# Fitting a helical minibinder to a phage tail protein

A tryptophan lies among the strands of this site, accompanied by a lysine and a phenylalanine and bordered by loops carrying acidic residues. The target is a TP901-1 family phage major tail protein from Bacillales, possibly one domain of it.

Target sequence: MQSGKNTILLVQPIDATIGDDGLLVANLTENSYSIENEIIDEMTKMGRIVEYGENSESFELTAYGKQKDPGQMAVLNAIKQKKKLKVWEVDLQKNENAAYDATFAICIVESAETSSPTDGFKEVSATLQVTGSSVEGELTELPATATEAPYAFETPGQTGSPVTP

Starting sequence of the 76-residue binder: MSLMERVRELYDAIMAVIRELEEKGKPEIRHRFMNAKFESEWWYEQAVKKGGKEQEEAEIELRARLEALRKLLAAL

Modelled complex:
């Protein structure tokens, strides 16, 4: 069991230059991966047959909004432009090989929402539907943006609000 | 050569180039070709699991990645 606090999302537009870095989705507060099987369930003269069918996989994310964040913008632009998005879900806690476990998929952004509550942080959320299936593996290195400093989480009254004293 | 045989040859060539990049590449660029490795594995798996359309797309995408990875290796 791994802590959810150690998971990040890296994204890229489908048409990004091959070999470019993945873009960190800044200020991620929640993410999830789900998989569901469309079971084949048939009644035959010889009895009921139950077999695995096609898998359906998805990612969901929620983040506090950060202006001009390349990762957040890539997600929003993908649905606006009706383009697919490359997605890596990466566990920052190194495994026994001193590498990062990761899952990769090419996704369609099914939905995206931005909200601007009057007394809270701007929020971004999205649901990403996997095309085909995901693959698992390891990354031995991460882009500098993922390892040097996570994008700052804006706290009410500290960075974006007037400071009385 | 059949479409799937071409896809397999492209995948094998990519993995060979990635092995060289892992041996010769500087630490700061390793994530770049490892991302391409994930993408290549994804395309190969779609081609293996599904039929003609996915195999056609995989040939295109794997060939593009092989070319890009060879350029990266040559730049070392």
């Amino acid at each position: 069991m791994q802590s959810g606090k150690n998971t990040i999302l890296l994204v890229q537009p489908i048409d990004a230059t091959i070999g470019d870095d993945g873009l960190l989705v800044a200020n991620l507060t929640e993410n999830s991966y789900s998989i569901e099987n469309e079971i084949i369930d048939e009644m035959t003269k010889m009895g009921r047959i139950v077999e695995y069918g096609e898998n359906s996989e998805s990612f969901e994310l929620t983040a506090y909004g950060k202006q001009k964040d390349p990762g957040q913008m890539a997600v929003l632009n993908a649905i606006k432009q009706k383009k697919k998005l490359k997605v890596w879900e990466v566990d920052l806690q190194k495994n026994e090989n001193a590498a990062y476990d990761a899952t990769f998929a090419i996704c369609i952004v099914e939905s995206a929402e931005t909200s601007s509550p009057t007394d809270g942080f701007k929020e971004v959320s999205a649901t990403l539907q996997v095309t085909g299936s995901s693959v698992e593996g390891e990354l031995t290195e991460l882009p500098a943006t993922a390892t040097e400093a996570p994008y700052a989480f804006e706290t009410p009254g500290q960075t974006g609000s007037p400071v009385t004293p | 050569m059949s479409l799937m045989e071409r896809v397999r040859e492209l995948y094998d060539a990519i993995m060979a180039v990635i092995r060289e990049l892992e041996e010769k590449g500087k630490p700061e660029i390793r994530h770049r070709f490892m991302n391409a490795k994930f993408e290549s594995e994804w395309w190969y798996e779609q081609a293996v699991k599904k039929g003609g359309k996915e195999q056609e797309e995989a040939e295109i995408e794997l060939r593009a990645r092989l070319e890009a990875l060879r350029k990266l290796l040559a730049a070392l």

All structures and outcomes here come from computation, not measurement. Each variant mutates the best binder so far, called the baseline, and is compared with it.

## Helix 2 and its neighbour, helix 3

Binder Pro27, in helix 2, only grazes target Glu141. Would swapping in p.Pro27Lys be an upgrade for predicted binding?

Result: No, more of a wash. Lys27 rests against Glu141, but binder Gln46 loses its hydrogen bond to target Ser133. The baseline stays.

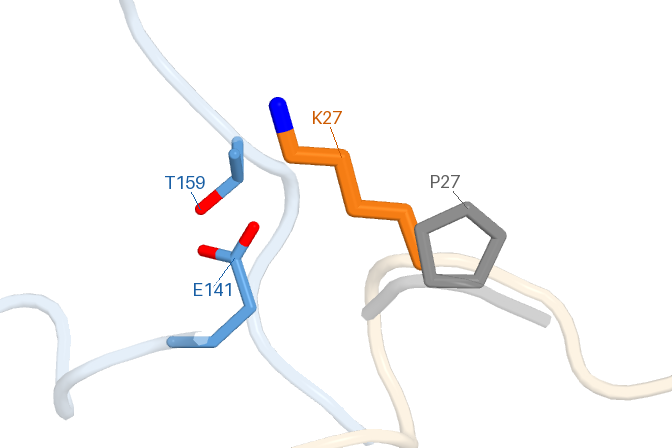
p.Pro27Lys near target Glu141 and Thr159, with the old side chain gray, the new one orange and target residues blue. Only one of the repeated predictions is pictured each time, with dashes for its possible hydrogen bonds; the text follows the consensus of the predictions, so the two can differ.

Binder Arg65, in helix 3, touches target Ile18 and lies near the similarly charged Lys86. Does predicted binding survive p.Arg65Tyr intact?

Result: No, it weakens, despite the removal of a likely repulsion. The binder cannot be placed reliably, so contacts offer no explanation.

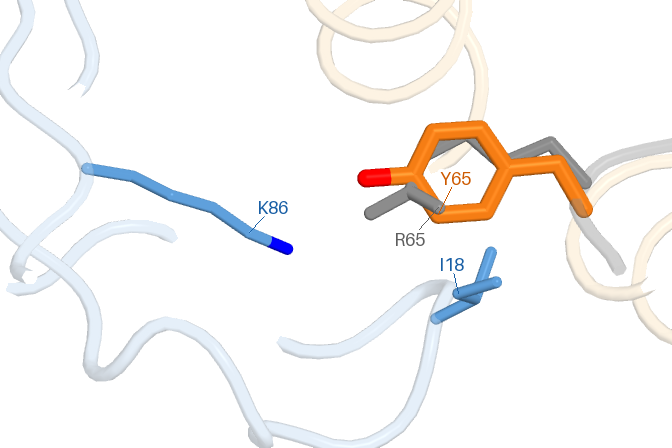
p.Arg65Tyr beside target Ile18 and Lys86.

## Helix 2 against the target's lysine

Binder Glu39 forms a salt bridge with target Lys86 and touches Trp88 and Phe104. If the budget covers only predicted improvements, does p.Glu39Lys qualify?

Result: It doesn't; predicted binding goes down, with no dependable arrangement of the complex. Reversing the charge probably turns attraction into repulsion.

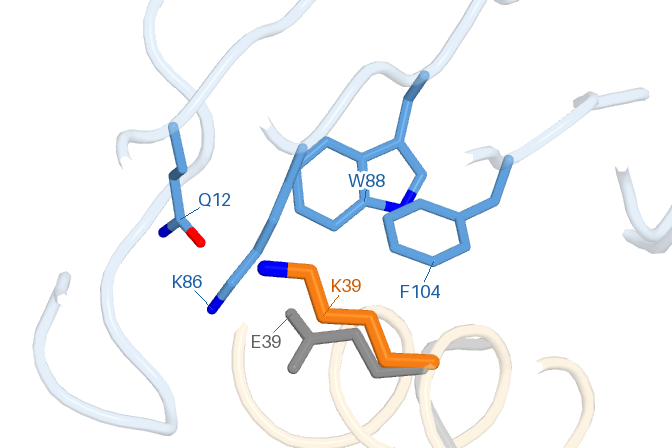
p.Glu39Lys overlaid on the baseline pose, with target Lys86, Trp88 and Phe104.

Binder Asn35 leans on target Trp88, one helical turn from the Glu39 salt bridge. Would p.Asn35Glu with p.Glu39Arg bind any differently from the baseline?

Result: Yes, it is predicted to bind more weakly, and its placement is uncertain. A positive charge facing target Lys86 is again suspect, though neither mutation is isolated.

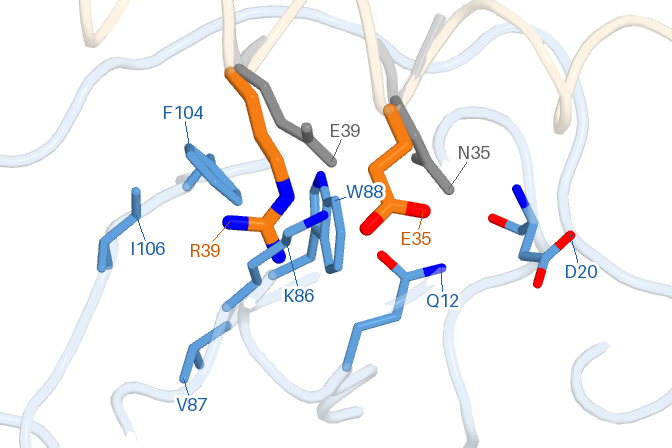
p.Asn35Glu and p.Glu39Arg overlaid on the baseline pose, with target Asp20, Lys86 and Trp88.

## Helix 2 against the acidic loops

Binder Arg32 touches target Gly19 and hydrogen-bonds to its backbone. Would you keep the p.Arg32Leu variant or drop it?

Result: Drop it; predicted binding suffers, and no trustworthy complex emerges. Leucine's side chain cannot form hydrogen bonds, which may matter beside this polar loop.

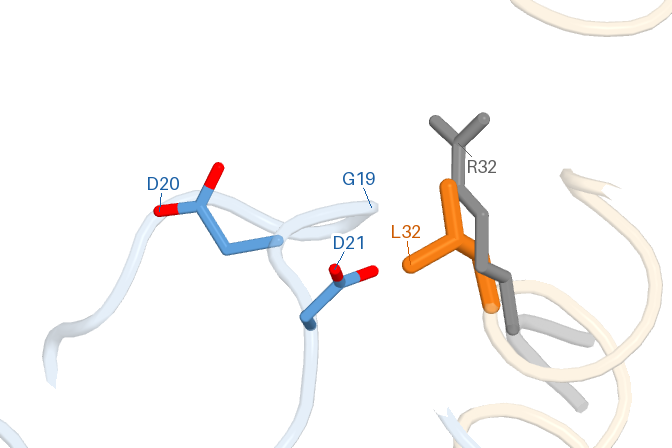
p.Arg32Leu beside target Gly19, Asp20 and Asp21.

Binder Arg30 touches target Glu141, while binder His31 hydrogen-bonds to target Asp21 and contacts Glu141, Leu142 and Pro143. What would p.Arg30Lys with p.His31Phe do to complex formation?

Result: The pair is predicted to leave it essentially unaffected and is not retained. Lys30 still touches Glu141, and Phe31 nestles among target Leu10, Asp21, Gly22, Leu139, Leu142 and Pro143. This packing may offset the loss of both the hydrogen bond and binder Trp43's contact with target Ile106.

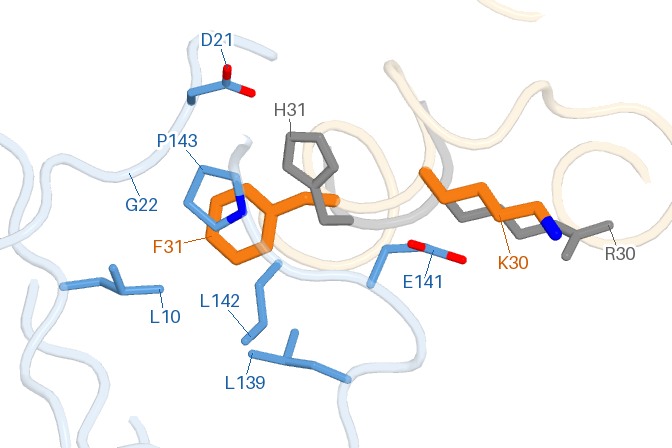
p.Arg30Lys and p.His31Phe among target Leu10, Asp21, Glu141 and Leu142.

Binder Arg32 still bonds to the backbone of target Gly19. Suppose someone swaps in p.Arg32Gln. Is that an upgrade?

Result: No, predicted binding is about level, so arginine stays. Gln32 touches Gly19 and hydrogen-bonds to target Asp21. The contrast with leucine suggests that polarity matters more here than charge.

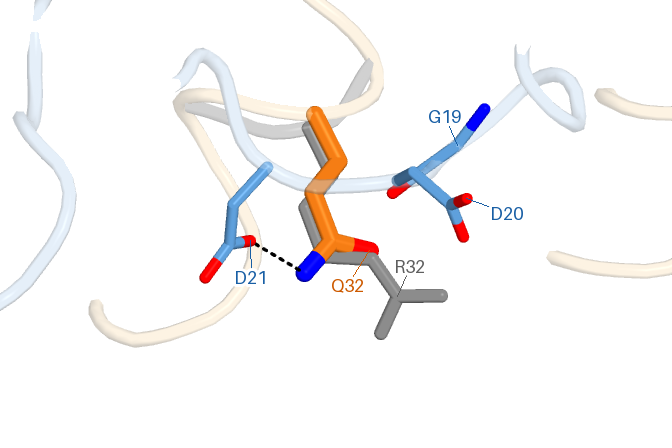
p.Arg32Gln beside target Gly19, Asp20 and Asp21.

## The middle of helix 2 across the strands

Binder Glu39 pairs with target Lys86 beside the rings of Trp88 and Phe104. Does predicted binding survive p.Glu39Tyr intact?

Result: No, it weakens, and the docking is unclear. Any aromatic packing apparently fails to replace the salt bridge.

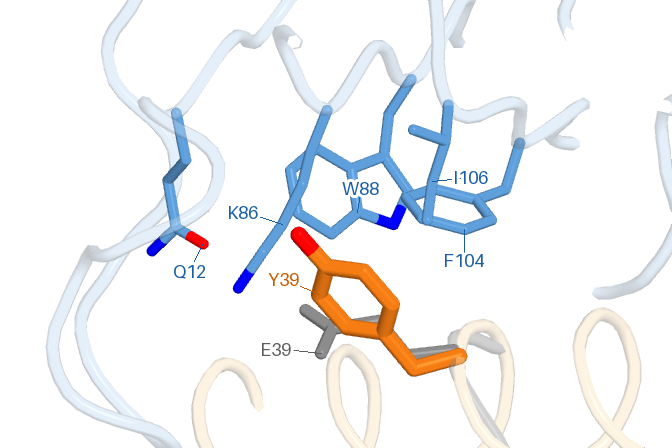
p.Glu39Tyr overlaid on the baseline pose, with target Lys86, Trp88 and Phe104.

Binder Phe38 lies against target Trp88, Ala102, Phe104 and Glu136 through Leu139, while binder Arg32 holds target Gly19. Does p.Arg32Leu with p.Phe38Tyr qualify for a budget reserved for improvements?

Result: It doesn't; predicted binding falls, leaving no reliable contacts to inspect. Because p.Arg32Leu is harmful alone, the tyrosine's effect remains unknown.

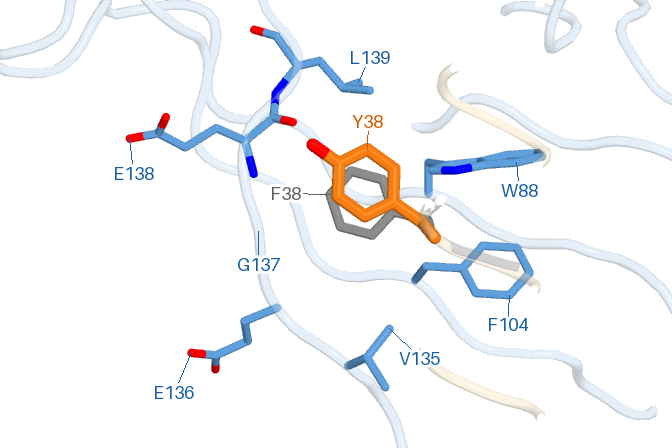
p.Phe38Tyr overlaid on the baseline pose, with target Trp88, Phe104 and Leu139.

## Helix 2 along the strand and loop around target Thr140

Binder Met34 only brushes target Glu138, Leu139 and Thr140. Would p.Met34Glu bind any differently from the baseline?

Result: Yes, it is predicted to bind far more strongly and becomes the baseline. Glu34 settles against Leu139 and Thr140, hydrogen-bonding to both the backbone and side chain of Thr140. This anchoring probably outweighs two losses: binder His31's contact with target Glu141 and binder Gln46's bond to target Ser133.

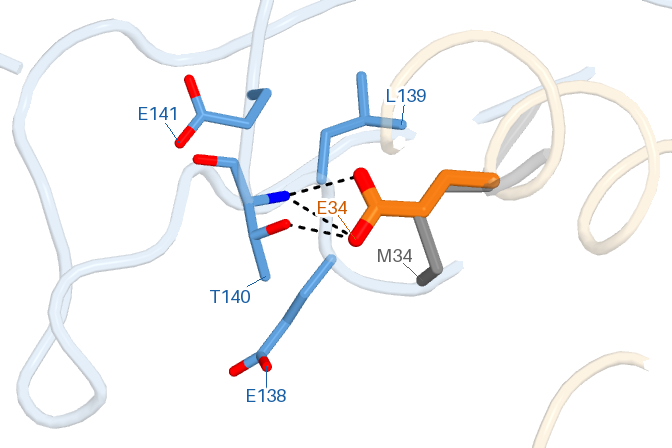
p.Met34Glu beside target Glu138, Leu139 and Thr140.

Binder His31 now touches and hydrogen-bonds to target Asp21. Would you keep p.His31Arg or drop it?

Result: Keep it; predicted binding improves, and Arg31 joins Glu34 in the baseline. It forms a salt bridge with Asp21 and lies along target Glu141, Leu142 and Pro143. Its length and broad charged tip seem to let it engage both loops.

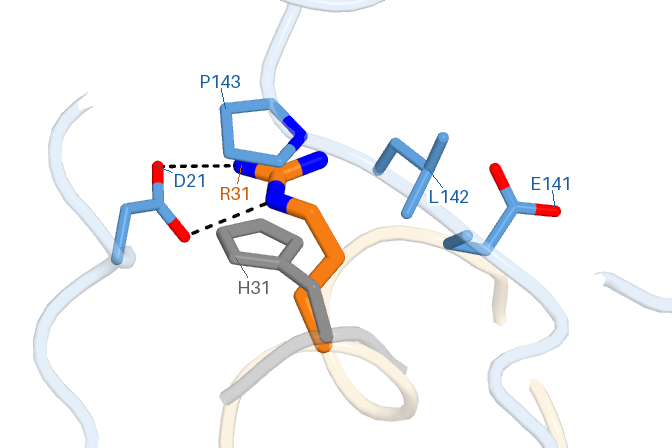
p.His31Arg with target Asp21, Glu141, Leu142 and Pro143.

Binder Phe38 covers the patch around target Phe104. Binder Trp42 touches target Phe104, Ile106, Thr131 and Val135 and hydrogen-bonds to the Ser133 backbone. How would p.Phe38Pro with p.Trp42Tyr affect complex formation?

Result: It is predicted to be strongly disfavoured, with no credible placement. Proline may distort the helix, and tyrosine may not reproduce tryptophan's fit, but their effects cannot be separated.

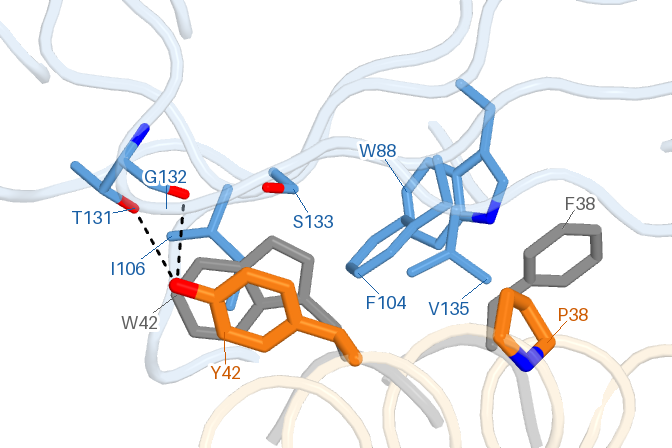
p.Phe38Pro and p.Trp42Tyr with target Trp88, Phe104, Ile106 and Ser133.

Binder Arg31 links target Asp21 with Glu141 through Pro143. Would swapping in p.Arg31Lys be an upgrade?

Result: No, a large predicted downgrade. Lys31 keeps the salt bridge and touches Glu141 but loses Leu142 and Pro143. Binder Arg30 and Arg32 also lose their packing against target Glu141 and Gly19, respectively. Charge alone appears insufficient.

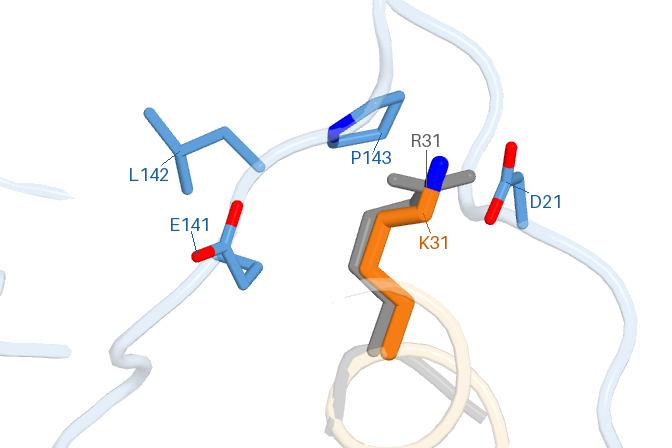
p.Arg31Lys with target Asp21, Glu141, Leu142 and Pro143.

Binder Arg31 pairs with target Asp21, and binder Glu34 bonds to target Thr140. Does predicted binding survive p.Arg31Met with p.Glu34Ile intact?

Result: No, it weakens sharply. Met31 still contacts target Glu141 through Pro143, and Ile34 touches target Leu139, but the salt bridge and Thr140 hydrogen bonds disappear. Nonpolar packing seems a poor substitute, although each mutation's share is unknown.

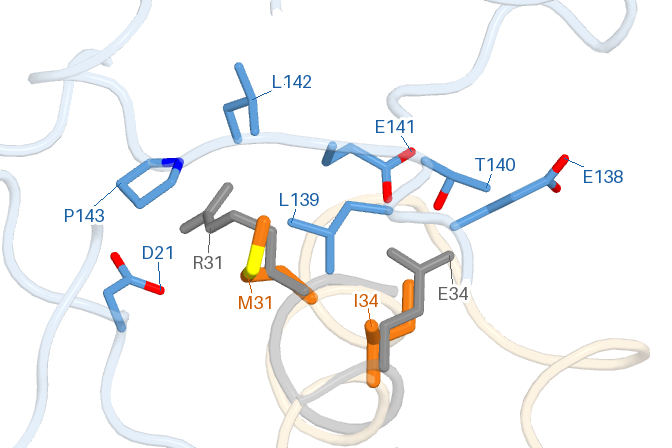
p.Arg31Met and p.Glu34Ile with target Asp21, Leu139, Thr140 and Leu142.

## Helices 2 and 3 at the strands and their borders

Binder Glu39 touches target Phe104 and maintains its salt bridge with Lys86. With funds only for improvements, does p.Glu39Ile qualify?

Result: It doesn't; predicted binding drops steeply, and the complex is poorly defined. Like every other replacement tried here, isoleucine removes the negative charge, the likely common cause.

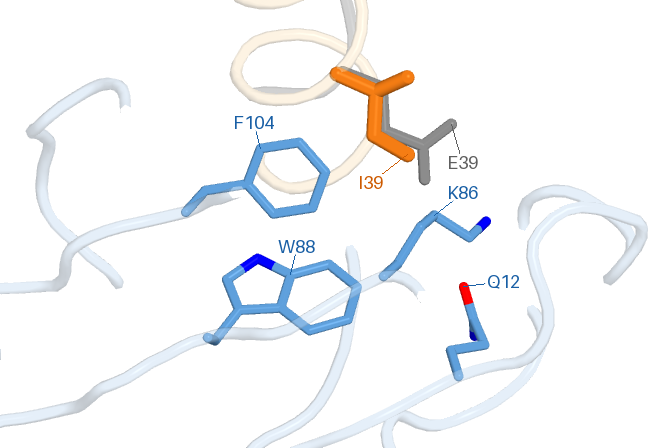
p.Glu39Ile beside target Lys86, Trp88 and Phe104.

Binder Phe38 contacts the target patch that includes Trp88 and Phe104, while binder Arg65 touches target Ile18 near Lys86. Would p.Phe38Met with p.Arg65Tyr bind any differently from the baseline?

Result: Yes, it is predicted to bind more strongly, and both mutations are retained. Met38 fits against target Ala102, Phe104, Gly137 and Leu139. Tyr65 keeps the Ile18 contact and hydrogen-bonds to Lys86. Binder Trp42 gains contacts with target Ala105 and Ser134, and binder Lys50 forms a salt bridge with target Glu54, though binder Arg31 loses packing against target Asp21.

Flexible methionine may let the helix resettle while tyrosine relieves repulsion. Neither earns the credit separately, and since p.Arg65Tyr alone harms the starting design, its value probably depends on context.

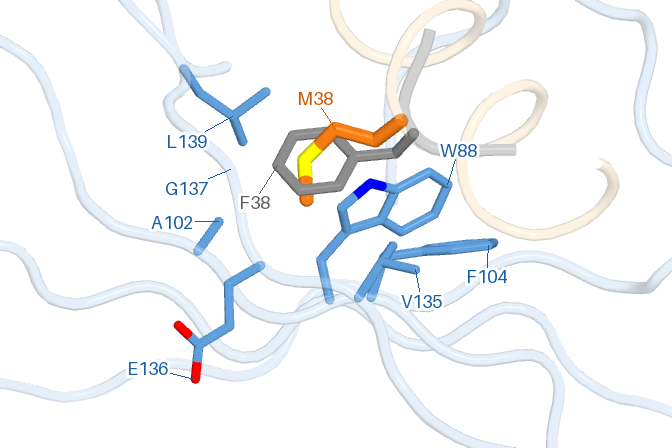
p.Phe38Met among target Trp88, Ala102, Phe104 and Leu139.

Binder Pro27 skims target Glu141, and binder Gln46 now hydrogen-bonds to the backbone of target Ser133. Would you keep or drop p.Pro27Lys with p.Gln46Asn?

Result: Either way; predicted binding hardly shifts, so the baseline stands. Lys27 reaches Glu141, but the shorter Asn46 loses the bond and merely grazes target Gly132. Binder Trp42 also leaves target Ser134. Gains and losses may cancel.

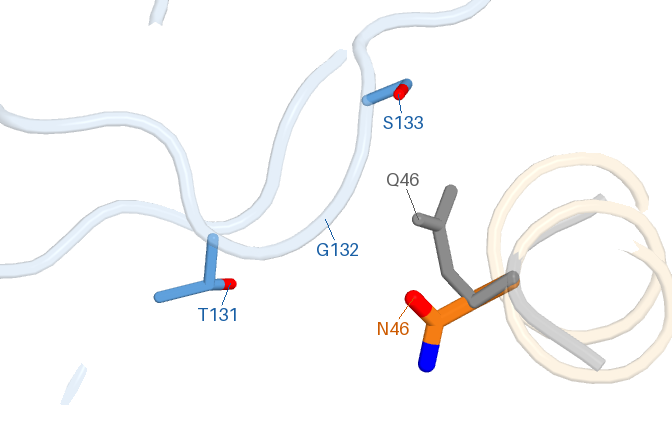
p.Gln46Asn beside target Thr131, Gly132 and Ser133.

## The whole interface

The best design carries p.His31Arg, p.Met34Glu, p.Phe38Met and p.Arg65Tyr. It is predicted to bind far better than the starting design, through a confidently modelled interface.

Final sequence: MSLMERVRELYDAIMAVIRELEEKGKPEIRRRFENAKMESEWWYEQAVKKGGKEQEEAEIELRAYLEALRKLLAAL

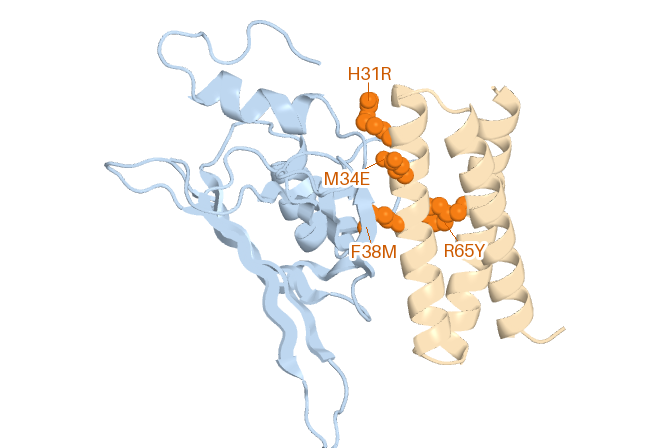
The final complex, with the target pale blue, the binder pale orange and side chains that differ from the start as orange spheres.

The predictions favour a binder helix with a hydrophobic centre and well-placed polar anchors. Glu34, the clearest single gain, hydrogen-bonds to target Thr140. Arg31 pairs with target Asp21 while reaching Leu142 and Pro143, and Glu39 complements target Lys86. Binder position 32 suits a hydrogen-bond donor such as arginine or glutamine. Binder Met38 and Trp42 cover the patch around target Phe104, with binder Tyr65 alongside, though Met38 and Tyr65 are supported only as a pair.

In the binder, the predictions argue against positive or hydrophobic replacements for Glu39, leucine at 32 and lysine at 31. They also disfavour making 31 and 34 both nonpolar, or combining proline at 38 with tyrosine at 42.